The starting design is a 79-residue minibinder that lays two helices against a bacterial target, the Phage-Barnase-EndoU-ColicinE5/D-RelE like nuclease 3 domain-containing protein.

Target sequence: MANQKELVGILNAQIIEYFNLSTNFVYIGEQNKEHIKNKHYEDYSKYYGYISEIINSPDYFGKNPLDNSIELVKEFRVDGTNYVKVALRISNSGVLFARTLYKLNSSKFLYQLSKGDYLEIQK

Starting binder sequence: SDERERERRRLQGIERALDEIEAILDRAQVRGIAQFHEAEGAGDARRAARIARMLDVLFMAERQTQIDLEDTSDRISAL

The two are predicted to dock like this:
């Protein structure tokens, strides 16, 4: 079992305050990278290099109501508009981990945004 | 060991089934959203409301599937 972790981002104050978090450092483990690569290969190839940007400077955020996972979404405007999500979880030891990254279906994301499942980051 | 390898294969089978379920839910949501917009465009508020309630169920099912996928992936990694 790999337990190495790499710092990949720092959450802004709005996210910390909204979720009442005790830390702003976000890490990724080797198994998290492997998951993204294996399950979302096309998205990994295209967007993993932006993971820090998504974490540091998201455009939208939300919470998974079933497990309190934190979801960060960034809009990319290259060849149209694409929305990319990074999902975070707090480990048993209190560490924030990026668990997955993938591109969202745009119509699905916009629908969820319109009903309040996601909120816009105030700039 | 044979026991560890047998458990890995079992978990991978569950993972594949959950992946298929997630794909089905995603397709249903995309179609449901199109139907929702059609109902709104036609002024059919009752139909739009029914579709929105169905979509709520589908979104929650997808969120649970994603949680189960993550749990399954964690268990595979722990072997």
């Amino acid at each position: 079992m790999a337990n190495q972790k790499e710092l990949v981002g720092i959450l802004n104050a709005q996210i910390i305050e909204y979720f009442n978090l005790s830390t702003n450092f976000v890490y990724i483990g080797e198994q998290n990278k492997e998951h993204i690569k294996n399950k979302h290969y096309e998205d990994y190839s295209k967007y993993y290099g932006y993971i820090s940007e998504i974490i540091n400077s998201p455009d939208y955020f939300g919470k998974n109501p079933l497990d309190n996972s934190i979801e960060l979404v960034k809009e990319f405007r290259v060849d149209g508009t694409n929305y990319v999500k990074v999902a975070l979880r707090i480990s048993n030891s209190g560490v924030l981990f990026a668990r997955t990254l993938y591109k969202l279906n745009s119509s699905k994301f916009l629908y969820q945004l319109s009903k309040g499942d996601y909120l816009e980051i105030q700039k | 060991s044979d026991e560890r390898e047998r458990e890995r294969r079992r978990l991978q089978g569950i993972e594949r089934a959950l992946d298929e379920i997630e794909a089905i839910l995603d397709r249903a949501q995309v179609r449901g959203i199109a139907q929702f917009h059609e109902a709104e465009g036609a002024g059919d508020a009752r139909r739009a409301a029914r579709i929105a309630r169905m979509l709520d169920v589908l979104f929650m099912a997808e969120r649970q599937t994603q949680i189960d996928l993550e749990d399954t992936s964690d268990r595979i990694s722990a072997l």

Both binder helices meet the target helix bearing Lys108 and Tyr111. Helix 1 also reaches target Lys39, while helix 2 runs past the target's Pro65–Asp67 loop to Arg99. All structures and binding changes here are computed predictions, not experimental observations.

Each design makes one swap in the parent, meaning the best binder so far.

## Design 1

Problem: Good or bad for predicted binding: Ile67→Glu?

Solution: Bad. In helix 2, isoleucine rests against target Leu66 and Asp67. Glutamate gains a salt bridge to target Arg89, but loses Leu66 and brings a negative charge close to Asp67. That repulsion probably outweighs the new bridge.

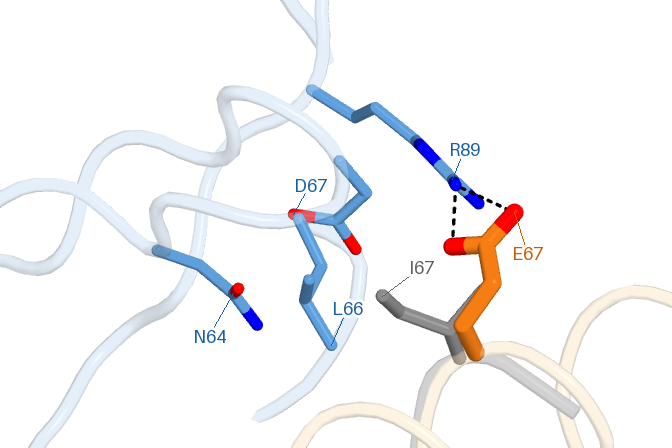
Ile67→Glu, with the old side chain gray, the new one orange, and target residues including Leu66, Asp67 and Arg89 blue. Throughout, dashed lines are the polar contacts of just the one model drawn; a bond that most other predictions lack is treated as absent in the text.

## Design 2

Problem: Can Arg63→Lys be regarded as beneficial for modelled engagement of the target?

Solution: No, it is inconsequential. Lysine preserves this helix 2 position's salt bridge to target Glu71 and its contacts with Asn64 and Pro65, adding Leu66. Either long, positive side chain seems to serve.

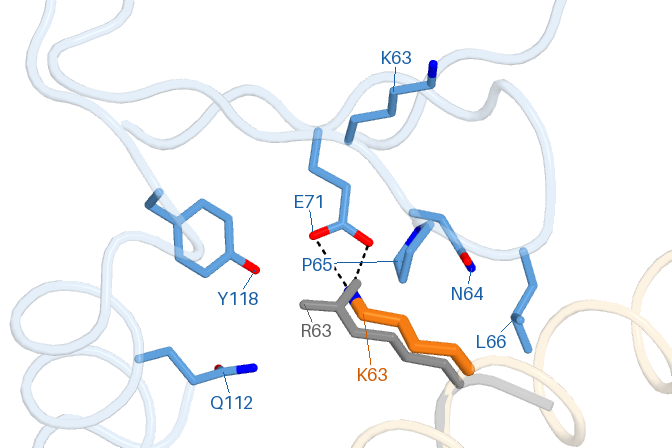
Arg63→Lys beside target Asn64, Pro65, Leu66 and Glu71.

## Design 3

Problem: Would you expect Asp19→Lys to loosen this binder's hold on the target?

Solution: No, the predicted hold is unchanged. Reversing this helix 1 charge removes a salt bridge to target Lys39 and leaves no lasting contact there. A few contacts shift elsewhere, but the bridge appears dispensable.

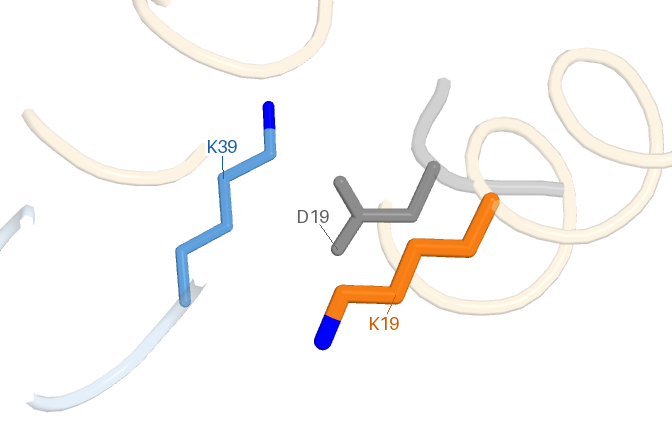
Asp19→Lys with target Lys39.

## Design 4

Problem: True or false: the Glu62→His design is predicted to bind less tightly than the parent.

Solution: False; binding is computed to be roughly equal. Glutamate on helix 2 forms a salt bridge with target Lys108, which histidine only grazes. This charge pair seems to contribute little.

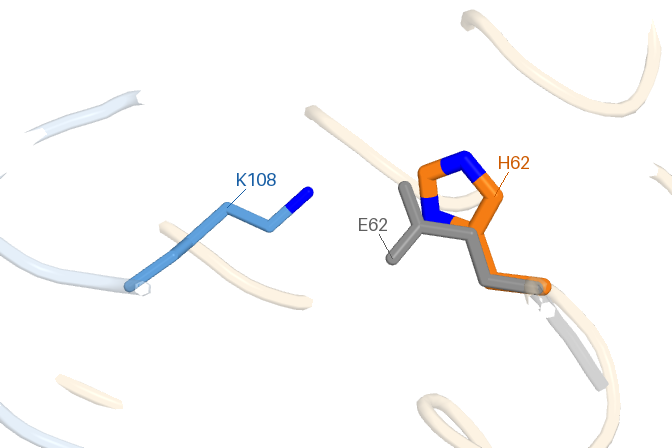
Glu62→His with target Lys108.

## Design 5

Problem: Is Ile67→Asn good or bad for modelled binding?

Solution: Neither. Asparagine only brushes target Asn64, Leu66 and Asp67, giving up isoleucine's closer fit. Since a neutral polar residue is tolerated, glutamate's penalty here probably comes from its charge more than from lost packing.

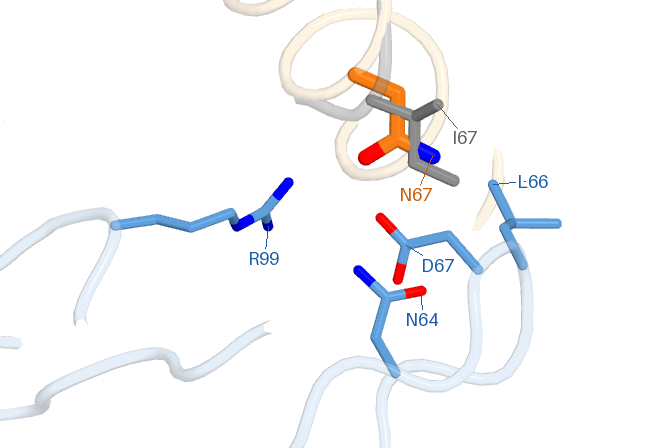
Ile67→Asn near target Asn64, Leu66 and Asp67.

## Design 6

Problem: Does Ser77→Ala benefit predicted engagement of the target?

Solution: No, it makes no real difference. Near the end of helix 2, both side chains only skim target Gln31, so the hydroxyl has little apparent role.

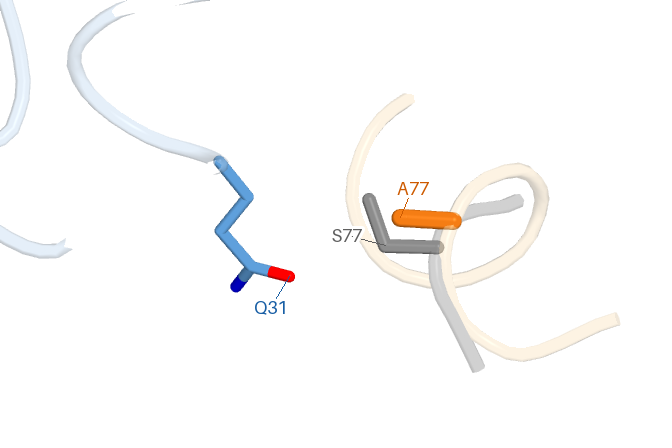
Ser77→Ala with target Gln31.

## Design 7

Problem: Would you expect Arg63→Met to loosen the binder's grip?

Solution: No, the modelled grip is about the same. Methionine gives up the salt bridge to target Glu71 but lies along Asn64, Pro65 and Leu66. Together with the lysine result, this suggests that packing here may matter more than charge.

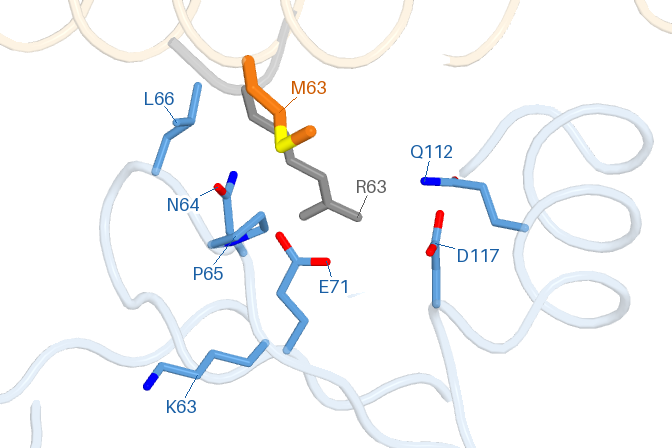
Arg63→Met near target Asn64, Pro65, Leu66 and Glu71.

## Design 8

Problem: True or false: Ala17→Gly gives weaker predicted binding than the parent.

Solution: False; the two are roughly equal. Neither residue at this helix 1 position keeps contact with the target. Glycine often destabilizes helices, but no cost shows here.

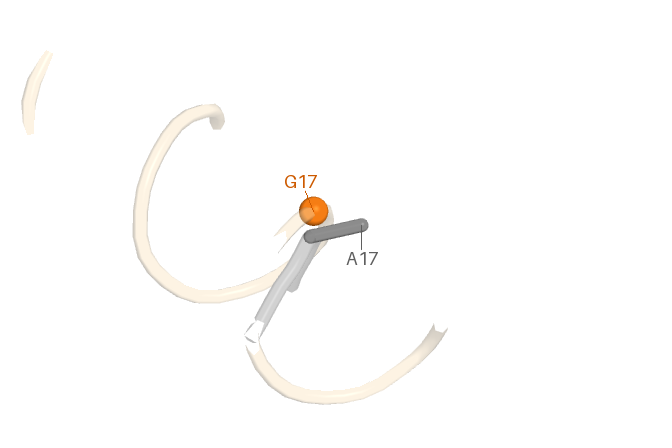
Ala17→Gly, with no target residue close enough to draw.

## Design 9

Problem: Good or bad for computed binding: Gln64→Ser?

Solution: Neither good nor bad. Glutamine on helix 2 leans against target Leu66, which the shorter serine hardly reaches. Binder Arg63 picks up contact with that leucine, perhaps compensating.

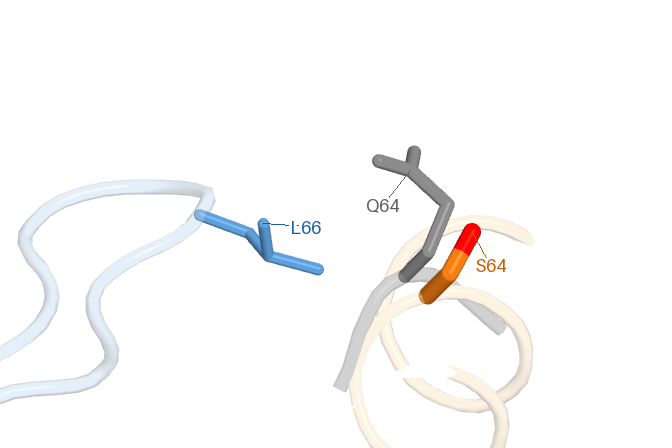
Gln64→Ser with target Leu66.

## Design 10

Problem: Can Gln64→Leu be regarded as beneficial for predicted engagement?

Solution: No, it is inconsequential. Leucine meets target Leu66 as glutamine does, while binder Met60 loses contact with target Pro65. A more hydrophobic side chain brings no evident net gain here.

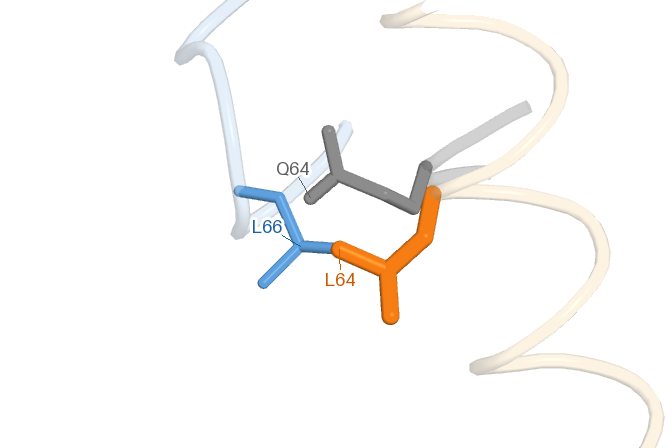
Gln64→Leu with target Leu66.

## Design 11

Problem: Would you expect Ile33→Leu to loosen the hold on the target?

Solution: Yes, the predicted hold loosens. From helix 1, both residues sit against target Lys108 and Tyr111, so the contacts alone do not explain the loss. Isoleucine branches closer to the backbone, and that shape may fit better.

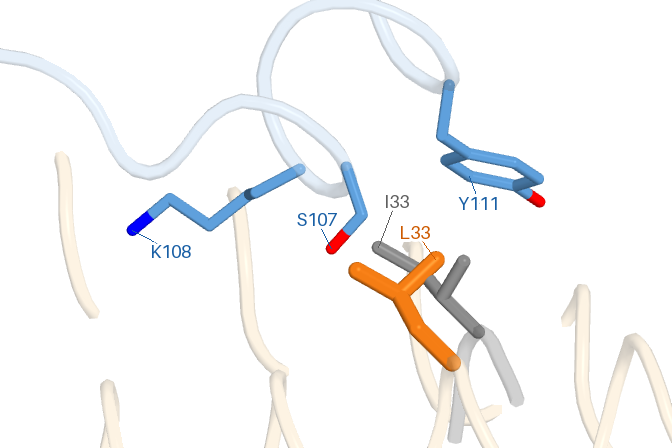
Ile33→Leu beside target Ser107, Lys108 and Tyr111.

## Design 12

Problem: True or false: the Asp26→Ser design is modelled to bind less tightly than the parent.

Solution: False; it is predicted to bind more tightly and becomes the parent. On helix 1, a salt bridge to target Lys108 gives way to a hydrogen bond. Binder Glu62 already pairs with that lysine, so a small neutral partner may satisfy it at a lower cost in shedding water.

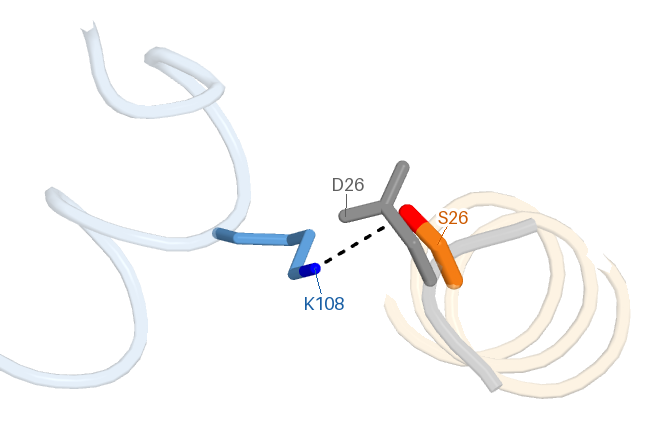
Asp26→Ser with target Lys108.

## Design 13

Problem: Good or bad for predicted binding: Gln29→Leu?

Solution: Good, and the swap joins Ser26 in the parent. Glutamine on helix 1 both touches target Lys108 and hydrogen-bonds to it; leucine keeps only the packing. Lysine's long hydrocarbon stem plausibly suits a nonpolar neighbour. A like-charge approach between binder Glu70 and target Asp67 also disappears, which may help.

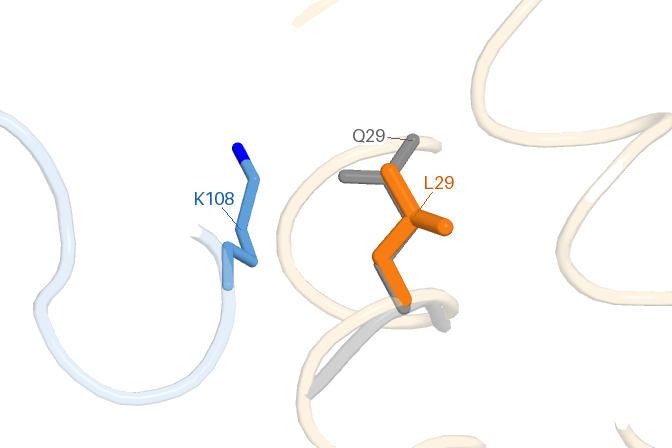
Gln29→Leu with target Lys108.

## Design 14

Problem: Is Ile33→Lys beneficial for modelled engagement of the target?

Solution: No, it is severely detrimental. Isoleucine nestles against target Lys108 and Tyr111, whereas the lysine design cannot be placed reliably, leaving its contacts unknown. A positive charge in this snug site, beside another lysine, is a likely cause.

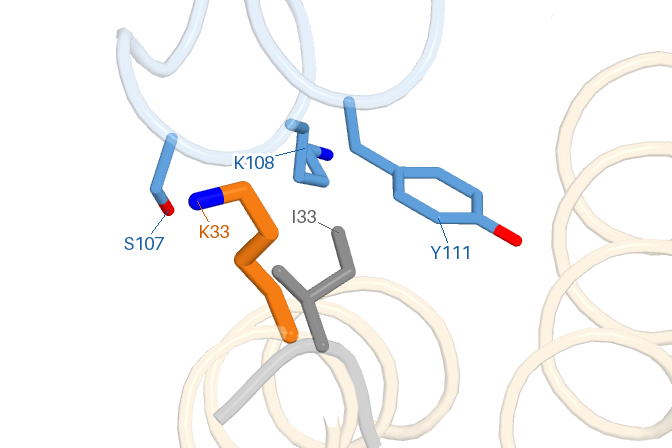
Ile33→Lys with target Ser107, Lys108 and Tyr111.

## Design 15

Problem: Would you expect Glu70→Leu to loosen the binder's hold?

Solution: No, it tightens the predicted hold and is carried forward. On helix 2, glutamate forms a salt bridge with target Arg99. Leucine instead fits against target His35, Arg99 and Thr100, while binder Asp71 takes up a bridge to the arginine. The binder seems to gain packing without sacrificing charge pairing.

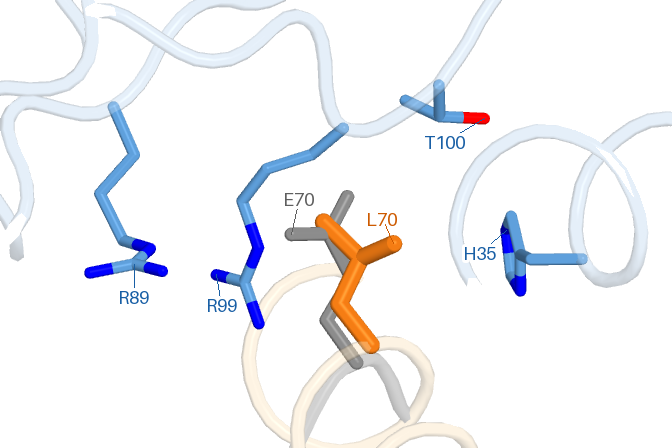
Glu70→Leu among target His35, Arg89, Arg99 and Thr100.

## Design 16

Problem: True or false: Asp56→Lys weakens computed binding relative to the parent.

Solution: False; it stays roughly equal. In this parent, the helix 2 aspartate only grazes target Lys115, and lysine finds no stable partner. There is apparently little to lose.

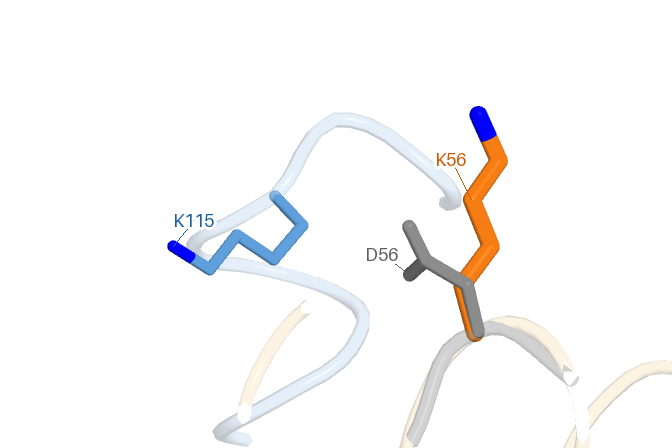
Asp56→Lys with target Lys115.

## Design 17

Problem: Good or bad for modelled binding: Leu55→Arg?

Solution: Very bad. Arginine on helix 2 still meets target Tyr111, as leucine does, but binder Phe36, Phe59 and Met60 lose contact with target Tyr111, Lys108 and Pro65, respectively. New polar links from binder Asp56 and Asp74 do not make up the loss. The bulky charged group probably disrupts the nonpolar cluster around the tyrosine.

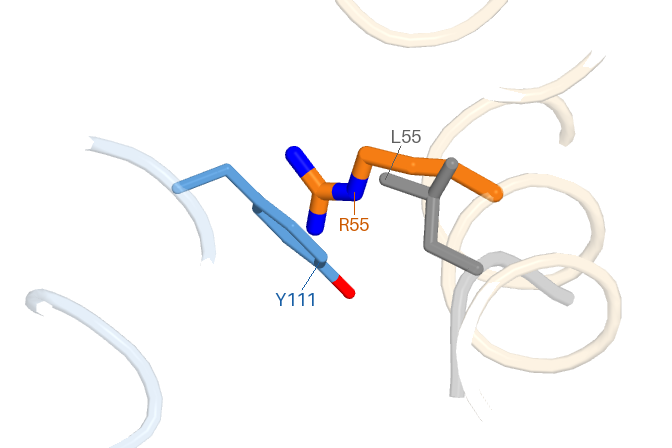
Leu55→Arg with target Tyr111.

## Design 18

Problem: Can Phe36→Leu be regarded as beneficial for predicted engagement?

Solution: No, it has little effect. Leucine on helix 1 keeps the contact with target Tyr111, suggesting that an aromatic ring is unnecessary. Elsewhere, binder Glu15 loses its salt bridge to target Lys39 without evident cost.

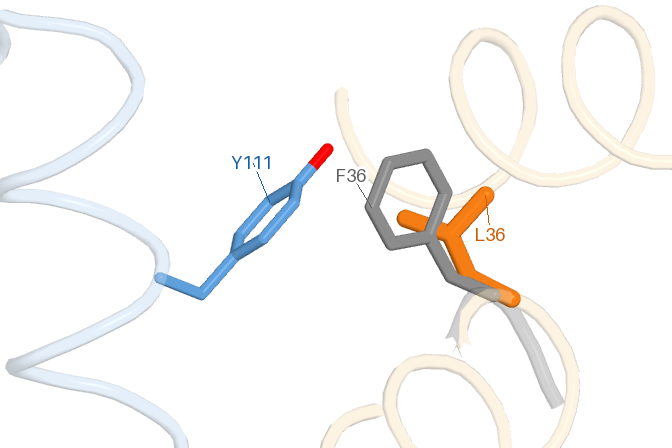
Phe36→Leu with target Tyr111.

## Design 19

Problem: Would you expect Glu15→Trp to loosen the grip on the target?

Solution: No, the computed grip is essentially unchanged. Tryptophan on helix 1 lies against target Lys39 as glutamate does, but cannot form its salt bridge. Binder Glu22 pairs with the lysine instead, possibly offsetting the loss.

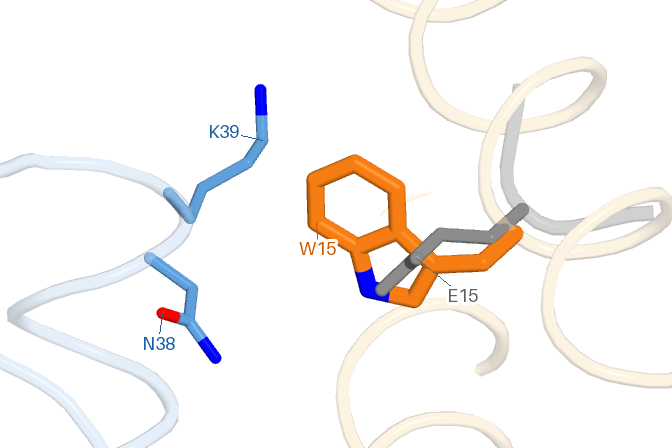
Glu15→Trp near target Asn38 and Lys39.

## What this target wants

The best design overall carries Asp26→Ser + Gln29→Leu + Glu70→Leu and is predicted to bind far better than the start.

Final binder sequence: SDERERERRRLQGIERALDEIEAILSRALVRGIAQFHEAEGAGDARRAARIARMLDVLFMAERQTQIDLLDTSDRISAL

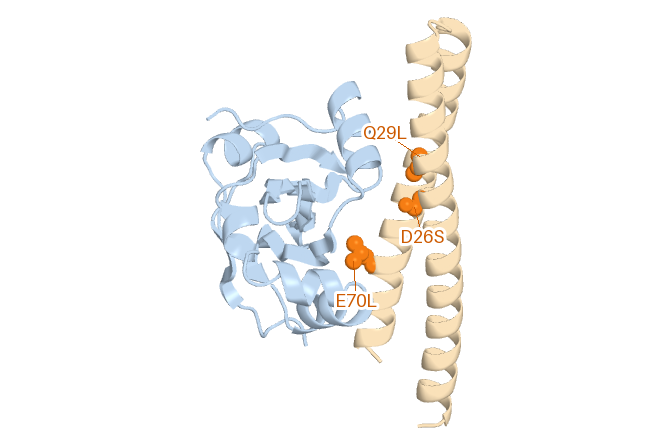
The whole final complex, with the target pale blue, the binder pale orange, and binder Ser26, Leu29 and Leu70 as orange spheres.

The predictions favor nonpolar packing around target Lys108 and Tyr111. Binder Ile33 and Leu55 appear to carry this patch: a positive charge at either is very costly, and even leucine falls short at 33. Nearby, the binder does better with leucine at 29 and a small, neutral hydrogen-bonding serine at 26, while 36 accepts phenylalanine or leucine.

Farther along helix 2, the predictions favor leucine at binder position 70, against target His35, Arg99 and Thr100, and avoiding negative charge at binder position 67, beside target Asp67. Salt bridges from binder positions 15, 19, 62 and 63 can each be given up singly with little predicted effect, so well-fitted packing appears to matter more here than any one charge pair.